Researcher: The target is a phosphopantetheine-binding protein from Xenorhabdus, or one domain of it: QETSFARESYVAPEGEVEEQMAALWSALLGIGQVGRHDDFFALGGHSLRAIRLINLVQQHFAVHIELSRLFRHSTLTDFSRQVLLAVLTNEFNSDELNELVSTRGENYE

The starting binder is an antibody Fv: VH: QVQLQETGGGLVQPGASMKLSCKASGFSITNSSIYWVRQRPGQGLEWVAWINANNGNTDYNDKVKGRATITRDTSSNTAYLQMSSLTSEDTAVYYCARKRSGLEYWGQGTTVTVSS VL: DIVLTQTPLTLPVSPGQRATISCRASQSDDDDGDGLLQWYQQKPGQPPKLLVYWGPRLESGVPARFSGSGSGTDFTLTIHPVEPEDFATYFCQQDYDNALTFGGGTKLEIK

A model of the two together, with the target as the first chain:
């Protein structure tokens, strides 16, 4: 009697970050399936779980991200975009600085 | 190639202190969570300490609170575990590890033997 | 705090058979731990190796004969079929904030 029927609002995660985020939310919240439009707090995420999610995201993606980003962007897809932005910003700061120094042909401070 | 290498183990007397090093290569510890996990002879794994190497936040197993300090030096890409007031219960192989989803990367371990 | 109890402590199996290792988490404080369960393999003289994380997810390079399952407080690592290189000790592990809890281990032995 176990239903595999997806809920009417289910839309599958799109792309690697959303897929990883869905797996993380599923494990953290103890639910079987997380769609891209699902809201963390509507799925049973409360403030303490939100703090734990931020810590896990920072560890997994090697980024820093403020808890307020989850409160303001609480669907899977919106929060995943915030995480992707944080990943790209971290890589941009490192890679772009190295490229800038290399383009000038010198190291600088 | 991600690698972690522990050093600083050896034979120590009860009541002494130790300082273990965990040198990372192939990645920057700056945005990493670094853990110390130990294993007593013939026994299981026990978490000792954690550091968020980005901001310096730490946490410790209750069994070592007050006598353990985990630190990092991002310029040398190294994390450290310092413990004081060592007893025979601290005899173990000490591993450092990097956590992403779980502990994906482990060093080979360094053995600390506390004996009279 | 969470206590992880693994059963059995020792599991004799023959190559080709199915091995099933259980990990049970205690009921925790008002807010359970992160609910994220990992499995590690450890061979003598080596560090542990991550096999499974966040419940059923396989770490890169881990053969598909390893599978994790379970939820809530009851979790299982299944190895099917058991290969000769799988005889080792297996640990479950769960997060609680930044703290880690390990199970006591299950030694998979040749029957």
């Amino acid at each position: 009697q176990e239903t595999s029927f997806a809920r009417e609002s289910y839309v599958a995660p799109e792309g690697e970050v959303e897929e990883q985020m869905a797996a993380l939310w599923s494990a953290l919240l103890g639910i079987g399936q997380v769609g891209r439009h699902d809201d963390f707090f509507a799925l049973g995420g409360h403030s303490l779980r939100a703090i734990r999610l931020i810590n896990l995201v920072q560890q997994h993606f090697a980024v820093h991200i403020e808890l307020s980003r989850l409160f303001r962007h609480s669907t899977l897809t919106d929060f995943s975009r915030q995480v992707l932005l944080a990943v790209l910003t971290n890589e941009f700061n490192s890679d772009e600085l190295n490229e800038l120094v290399s383009t000038r042909g010198e190291n600088y401070e | 190639q991600v690698q972690l290498q522990e050093t600083g183990g050896g034979l120590v007397q009860p009541g002494a202190s130790m300082k273990l090093s965990c040198k990372a290569s192939g990645f920057s510890i700056t945005n990493s969570s670094i853990y110390w996990v130990r294993q007593r002879p013939g026994q299981g794994l026990e978490w000792v300490a954690w550091i968020n190497a980005n901001n310096g936040n730490t946490d410790y197993n209750d069994k070592v609170k007050g006598r353990a300090t985990i630190t990092r030096d991002t310029s040398s890409n190294t994390a450290y575990l310092q413990m004081s007031s060592l007893t025979s219960e601290d005899t173990a192989v000490y591993y450092c590890a990097r956590k992403r989803s779980g502990l994906e990367y482990w060093g080979q371990g360094t053995t600390v033997t506390v004996s009279s | 705090d969470i206590v992880l109890t693994q059963t059995p402590l020792t599991l004799p199996v023959s190559p080709g058979q199915r091995a099933t290792i259980s990990c049970r988490a205690s009921q925790s404080d008002d807010d359970d731990g992160d609910g994220l369960l990992q499995w590690y393999q450890q061979k003598p003289g080596q560090p542990p190796k991550l096999l499974v994380y966040w419940g059923p997810r396989l770490e890169s390079g881990v053969p598909a004969r390893f599978s994790g399952s379970g939820s809530g407080t009851d979790f299982t690592l299944t190895i099917h079929p058991v290969e000769p290189e799988d005889f080792a000790t297996y640990f479950c592990q769960q997060d609680y904030d930044n703290a880690l809890t390990f199970g006591g281990g299950t030694k998979l032995e040749i029957k």

Where does it sit?

Modeller: Against target helices carrying A23 to L28 and R52 to H60. All structures and binding effects here are computed, not measured. Numbering is sequential along each chain. Binder residues are labelled heavy or light; the rest are the target's.

Researcher: Is heavy N31->L/light D34->Y/light D97->N worth making?

Modeller: Probably, yes. A gain in binding is predicted, making this the current lead. Light N97 in CDR-L3 hydrogen-bonds to R52, which the aspartate only grazed. Heavy L31 stays against A62 but cannot keep asparagine's bond to N90, and light Y34 loses the aspartate's L28 contact. No single mutation can be credited.

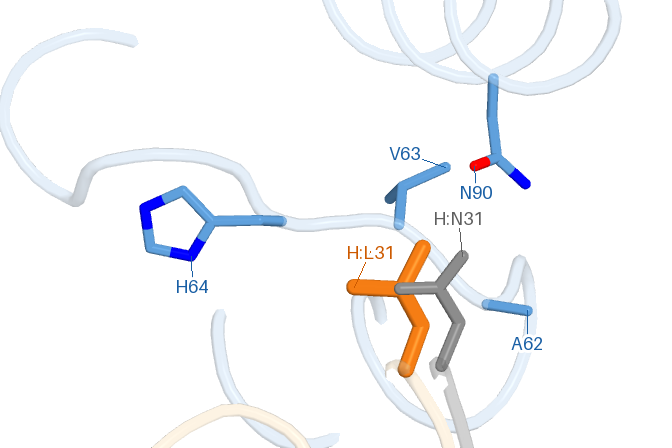
Heavy N31->L near A62 and N90, with the old side chain gray, the new orange and target residues blue. Each close-up shows one of several predicted models, with close polar atoms joined by dashes; the text goes by what most predictions agree on, which may be fewer bonds.

Researcher: Would heavy K99->W make a stronger or weaker binder?

Modeller: Weaker, by prediction. This CDR-H3 position still hydrogen-bonds to Q59, and the light chain gains contacts, but heavy S33 loses its Q59 bond. The bulky ring may disturb its neighbours, though the contacts don't clearly explain the drop.

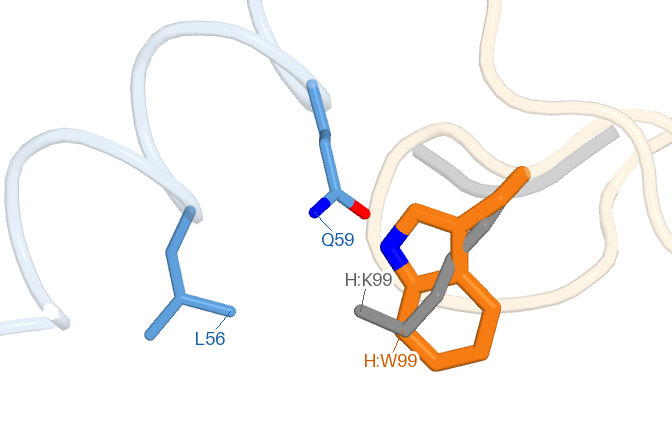
Heavy K99->W with target L56 and Q59.

Researcher: Tighter or looser after light P56->S/light N98->D?

Modeller: Tighter in the prediction, so this becomes the current lead. Light N98 was only brushing Q59, whereas aspartate hydrogen-bonds to both N55 and Q59, whose amides suit a carboxylate. Light 56 makes no lasting contact either way, but neighbouring light R57 gains an E16 salt bridge and contact with Q20, perhaps because removing proline relaxes CDR-L2. Either mutation could contribute.

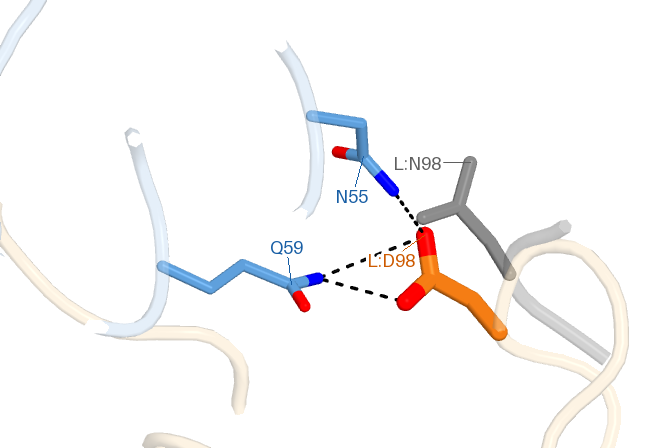
Light N98->D with target N55 and Q59.

Researcher: Is light D31->N/light G33->E harmful or helpful?

Modeller: Neither; it is predicted to be roughly neutral, and the current lead stays. The pose shifts, and light 31 loses its faint R49 contact. Light E33 reaches H46 and forms a salt bridge with R49, unlike the glycine, but light D32 loses its bridges to R49 and R52. CDR-L1 seems to trade one acidic partner for another.

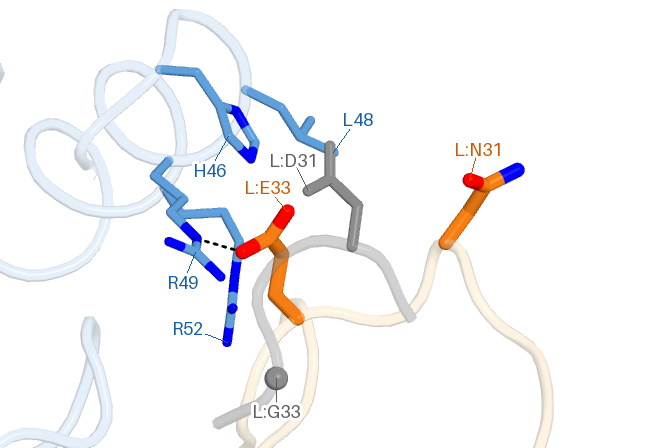
Light D31->N/light G33->E near H46, R49 and R52, with the old binder superimposed on the new pose.

Researcher: Does binding rise after heavy L31->W?

Modeller: No, it is expected to stay flat, so leucine remains. Leucine skims A62 and tryptophan skims H64, suggesting this CDR-H1 position offers a larger ring little to grip.

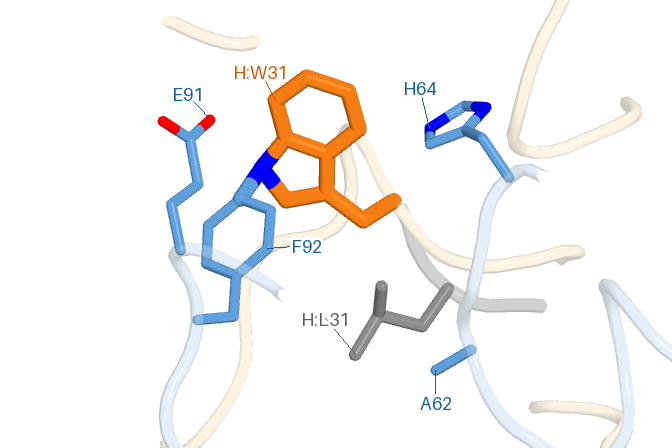
Heavy L31->W with target A62 and H64.

Researcher: Is heavy S101->I/light G33->P/light L36->V worthwhile?

Modeller: Probably not; predicted binding falls sharply. The mutant cannot be placed reliably, so its contacts are unknown. Isoleucine lacks the hydroxyl of heavy S101, which bonds to H60, proline restricts CDR-L1, and valine shortens a side chain resting on L56. Any of these might matter.

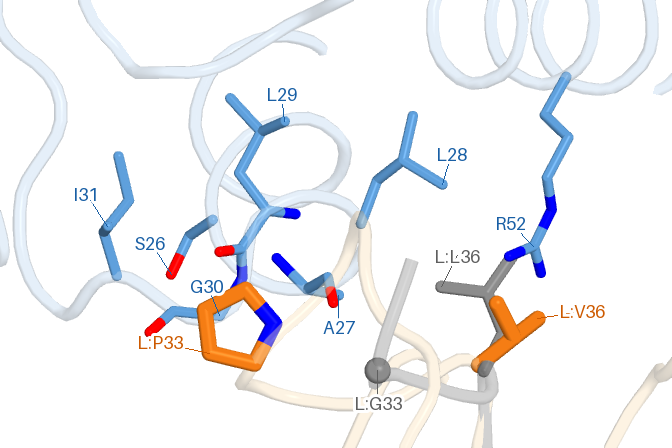
Light G33->P/light L36->V near A27, L28 and R52, with the mutant superimposed on the earlier pose.

Researcher: Stronger or weaker with heavy K99->M/light D32->S/light Y53->W?

Modeller: Much weaker, by prediction, and without a trustworthy pose. In the current lead, heavy K99 bonds to Q59, light D32 pairs with R49 and R52, and framework residue light Y53 lies against H60. Removing two charges and enlarging that ring could upset all three patches.

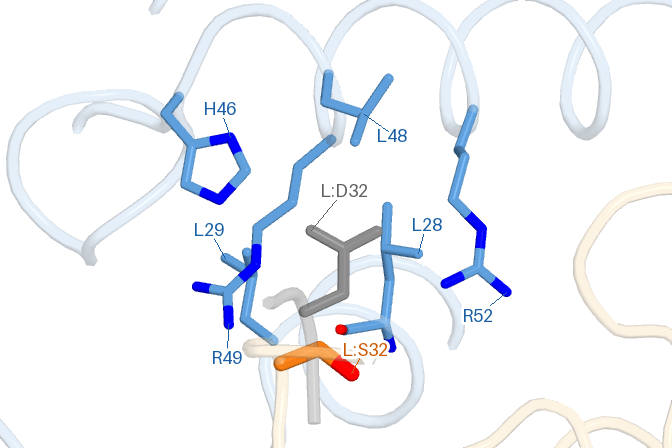
Light D32->S near R49 and R52, with the mutant superimposed on the earlier pose.

Researcher: Tighter or looser with heavy K99->S alone?

Modeller: Far looser, as modelled. Lysine lies along Q59 and hydrogen-bonds to it, while serine hardly reaches it. Light D98 also loses its bonds to N55 and Q59, and light D32 its R52 bridge. Since tryptophan also falls short, this position may need lysine's combination of reach, flexibility and a charged tip.

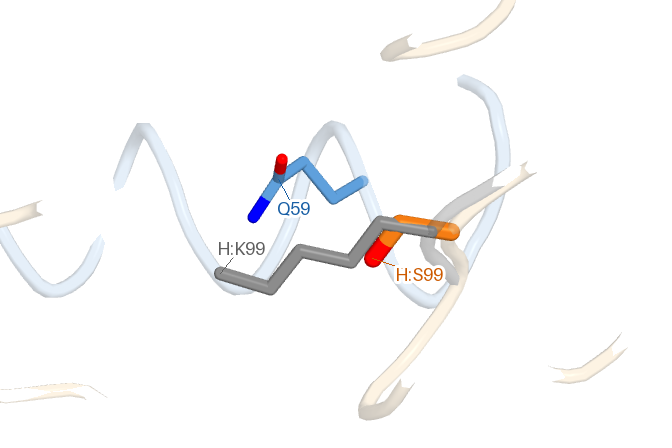
Heavy K99->S near Q59, with the old binder superimposed on the new pose.

Researcher: Does heavy L31->G/light D29->V/light Y34->D help or harm the complex?

Modeller: It is predicted to harm it greatly. In the current lead, heavy L31 only grazes A62, but light D29 forms a salt bridge with R52, and light Y34 now rests on L29 and G30. Losing that charge and that ring are plausible causes, though the mutant's pose is too uncertain to tell.

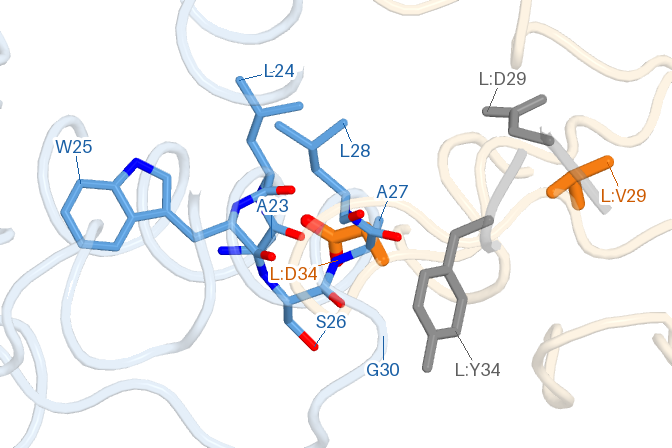
Light D29->V/light Y34->D near A27, L28 and G30, with the mutant superimposed on the earlier pose.

Researcher: Does binding rise after light L36->I?

Modeller: Yes, predicted binding rises, and this mutant becomes the current lead. Leucine touches L56, while isoleucine touches A27 and L28 too. Branching nearer the backbone apparently fits this hydrophobic patch better. Valine branches there as well, but is shorter and appears only alongside other mutations. Nearby, light D31 gains an R49 salt bridge, while light D32 trades its bridges for L48 contact and a backbone hydrogen bond to R52.

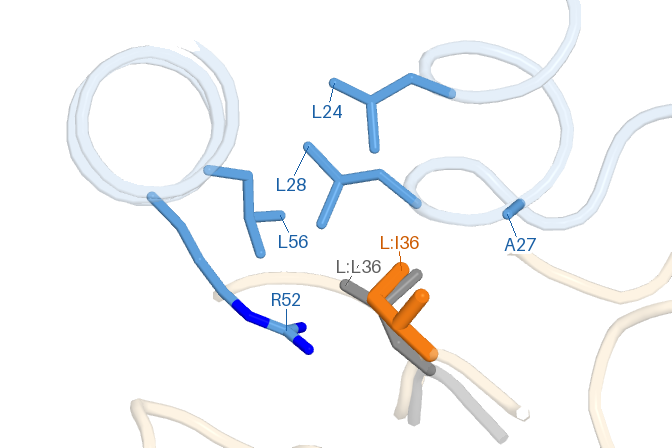
Light L36->I with target A27, L28 and L56.

Researcher: Is heavy L31->G/heavy N57->F/light D98->N worth it?

Modeller: Probably not; binding is predicted to fall. Neither heavy position holds the target before or after. Light 98 loses its bonds to N55 and Q59, although heavy S33 gains one to Q59. The missing carboxylate is the likeliest cause, but it isn't isolated.

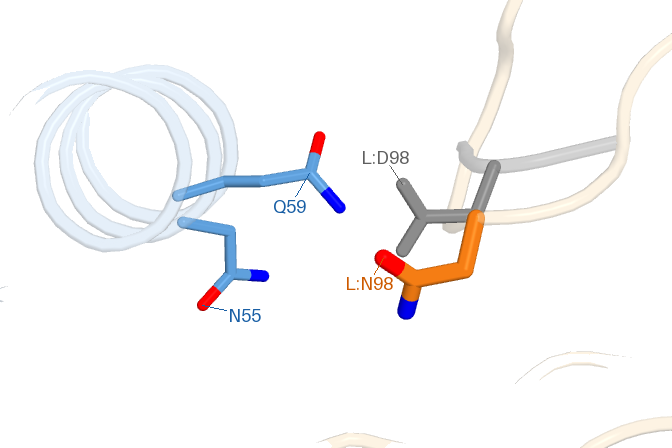
Light D98->N with target N55 and Q59.

Researcher: Would heavy R100->S/light D32->Q/light R57->S be stronger or weaker?

Modeller: Far weaker is the prediction. Heavy R100 presses against H60 and bonds to its backbone; serine bonds to the Q59 backbone instead. Light Q32 only brushes L48 and R52, where aspartate sat closely. Light S57 gives up the E16 salt bridge and Q20 contact, scarcely reaching A23. The losses probably add up.

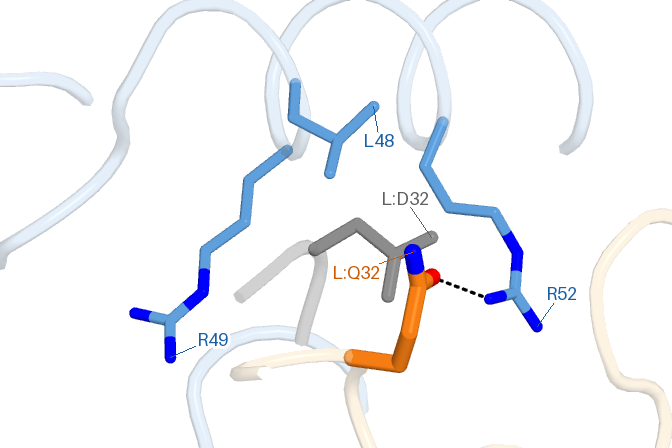
Light D32->Q with target L48, R49 and R52.

Researcher: Tighter or looser after light D31->Y/light R57->Y?

Modeller: Looser, as computed. Light Y31 loses aspartate's H46 hydrogen bond and R49 bridge, although light D32 picks up R49. Light Y57 lies against E19, Q20 and A23 but cannot replace the E16 bridge. Several CDR-L1 backbone bonds also go. Aromatic bulk seems a poor substitute for paired charges here.

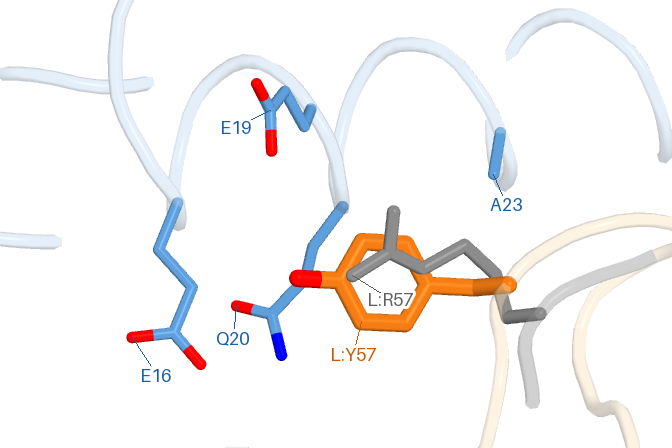
Light R57->Y with target E16, E19, Q20 and A23.

Researcher: Is light N97->K harmful or helpful?

Modeller: Harmful to predicted binding. Both side chains merely skim R52, but neighbouring light D98 loses its N55 bond. A positive charge beside the target's arginine may be unwelcome, or asparagine may help shape the loop.

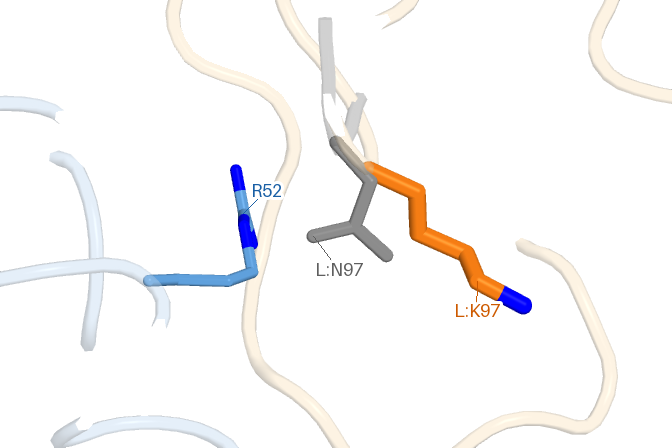
Light N97->K with target R52.

Researcher: Does binding rise with light D32->W/light R57->K/light D98->N?

Modeller: No, it is predicted to fall steeply. The pose shifts, light W32 contacts R49 instead of L48 and R52, and CDR-L1 loses backbone bonds to L28 and R52. Light K57 keeps the charge and A23 contact, yet loses E16 and Q20. Light N98 holds Q59 but not N55. Their shares cannot be separated.

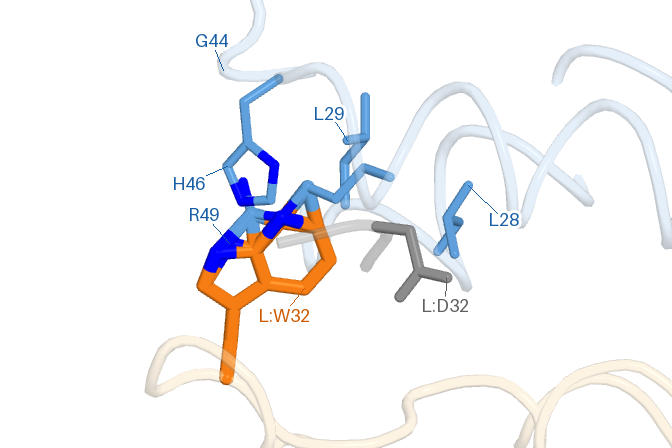
Light D32->W near H46 and R49, with the old binder superimposed on the new pose.

Researcher: Is heavy S28->A/heavy L31->A/light N97->S worth making?

Modeller: Probably not; weaker binding is expected. Neither heavy position engages the target before or after, and light 97 still only grazes R52. Light G33 loses its backbone bond to R52, and light D98 its N55 bond. Lysine at light 97 also costs that N55 bond, suggesting asparagine supports the loop.

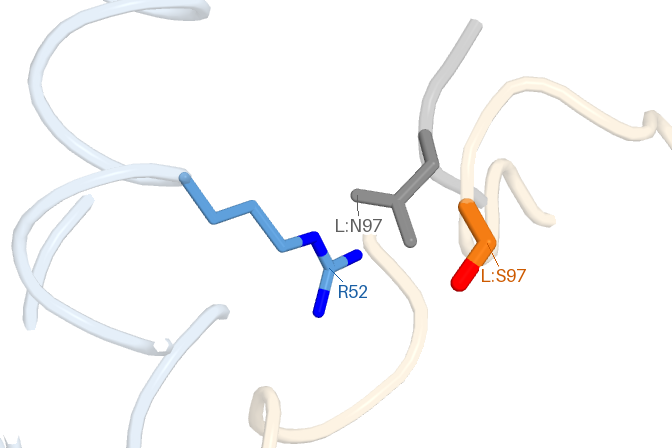
Light N97->S with target R52.

Researcher: Which design is best overall?

Modeller: The one carrying heavy N31->L/light D34->Y/light L36->I/light P56->S/light D97->N/light N98->D. It is predicted to bind far better than the start, with a confidently modelled interface: VH: QVQLQETGGGLVQPGASMKLSCKASGFSITLSSIYWVRQRPGQGLEWVAWINANNGNTDYNDKVKGRATITRDTSSNTAYLQMSSLTSEDTAVYYCARKRSGLEYWGQGTTVTVSS VL: DIVLTQTPLTLPVSPGQRATISCRASQSDDDDGYGILQWYQQKPGQPPKLLVYWGSRLESGVPARFSGSGSGTDFTLTIHPVEPEDFATYFCQQDYNDALTFGGGTKLEIK

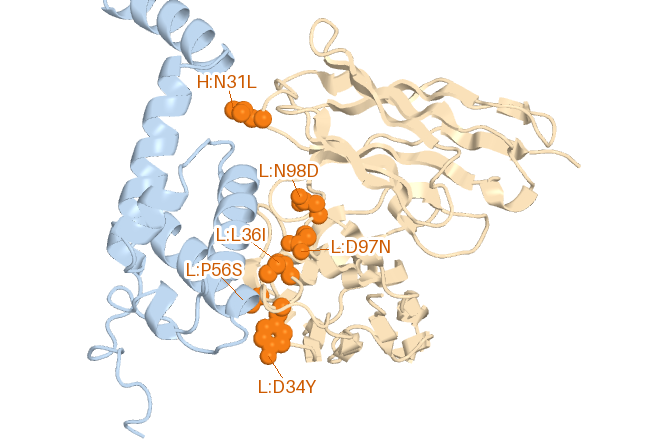
The final complex, with the target pale blue, the binder pale orange and side chains differing from the start as orange spheres.

Researcher: What does this target want from a binder?

Modeller: The predictions favor hydrogen-bonding partners for N55, Q59 and H60: long, basic heavy K99 and heavy R100, small, polar heavy S101, and acidic light D98, with light N97 beside it. They favor opposite charges too, with light D31 facing R49 and light R57 facing E16.

For packing, they favor branched light I36 against A27, L28 and L56, and aromatic rings nearby: light Y34 on L28 to G30, light Y53 and light W54 around Q20 and H60, and light Y96 on R52. The backbone from light D32 to light Y34 also holds R52.

They argue against a tiny or bulky replacement for heavy K99 and against lysine at light 97. Combined mutants also caution against replacing light D32, light R57 or light D98, while extra bulk at heavy 31 brings no predicted gain.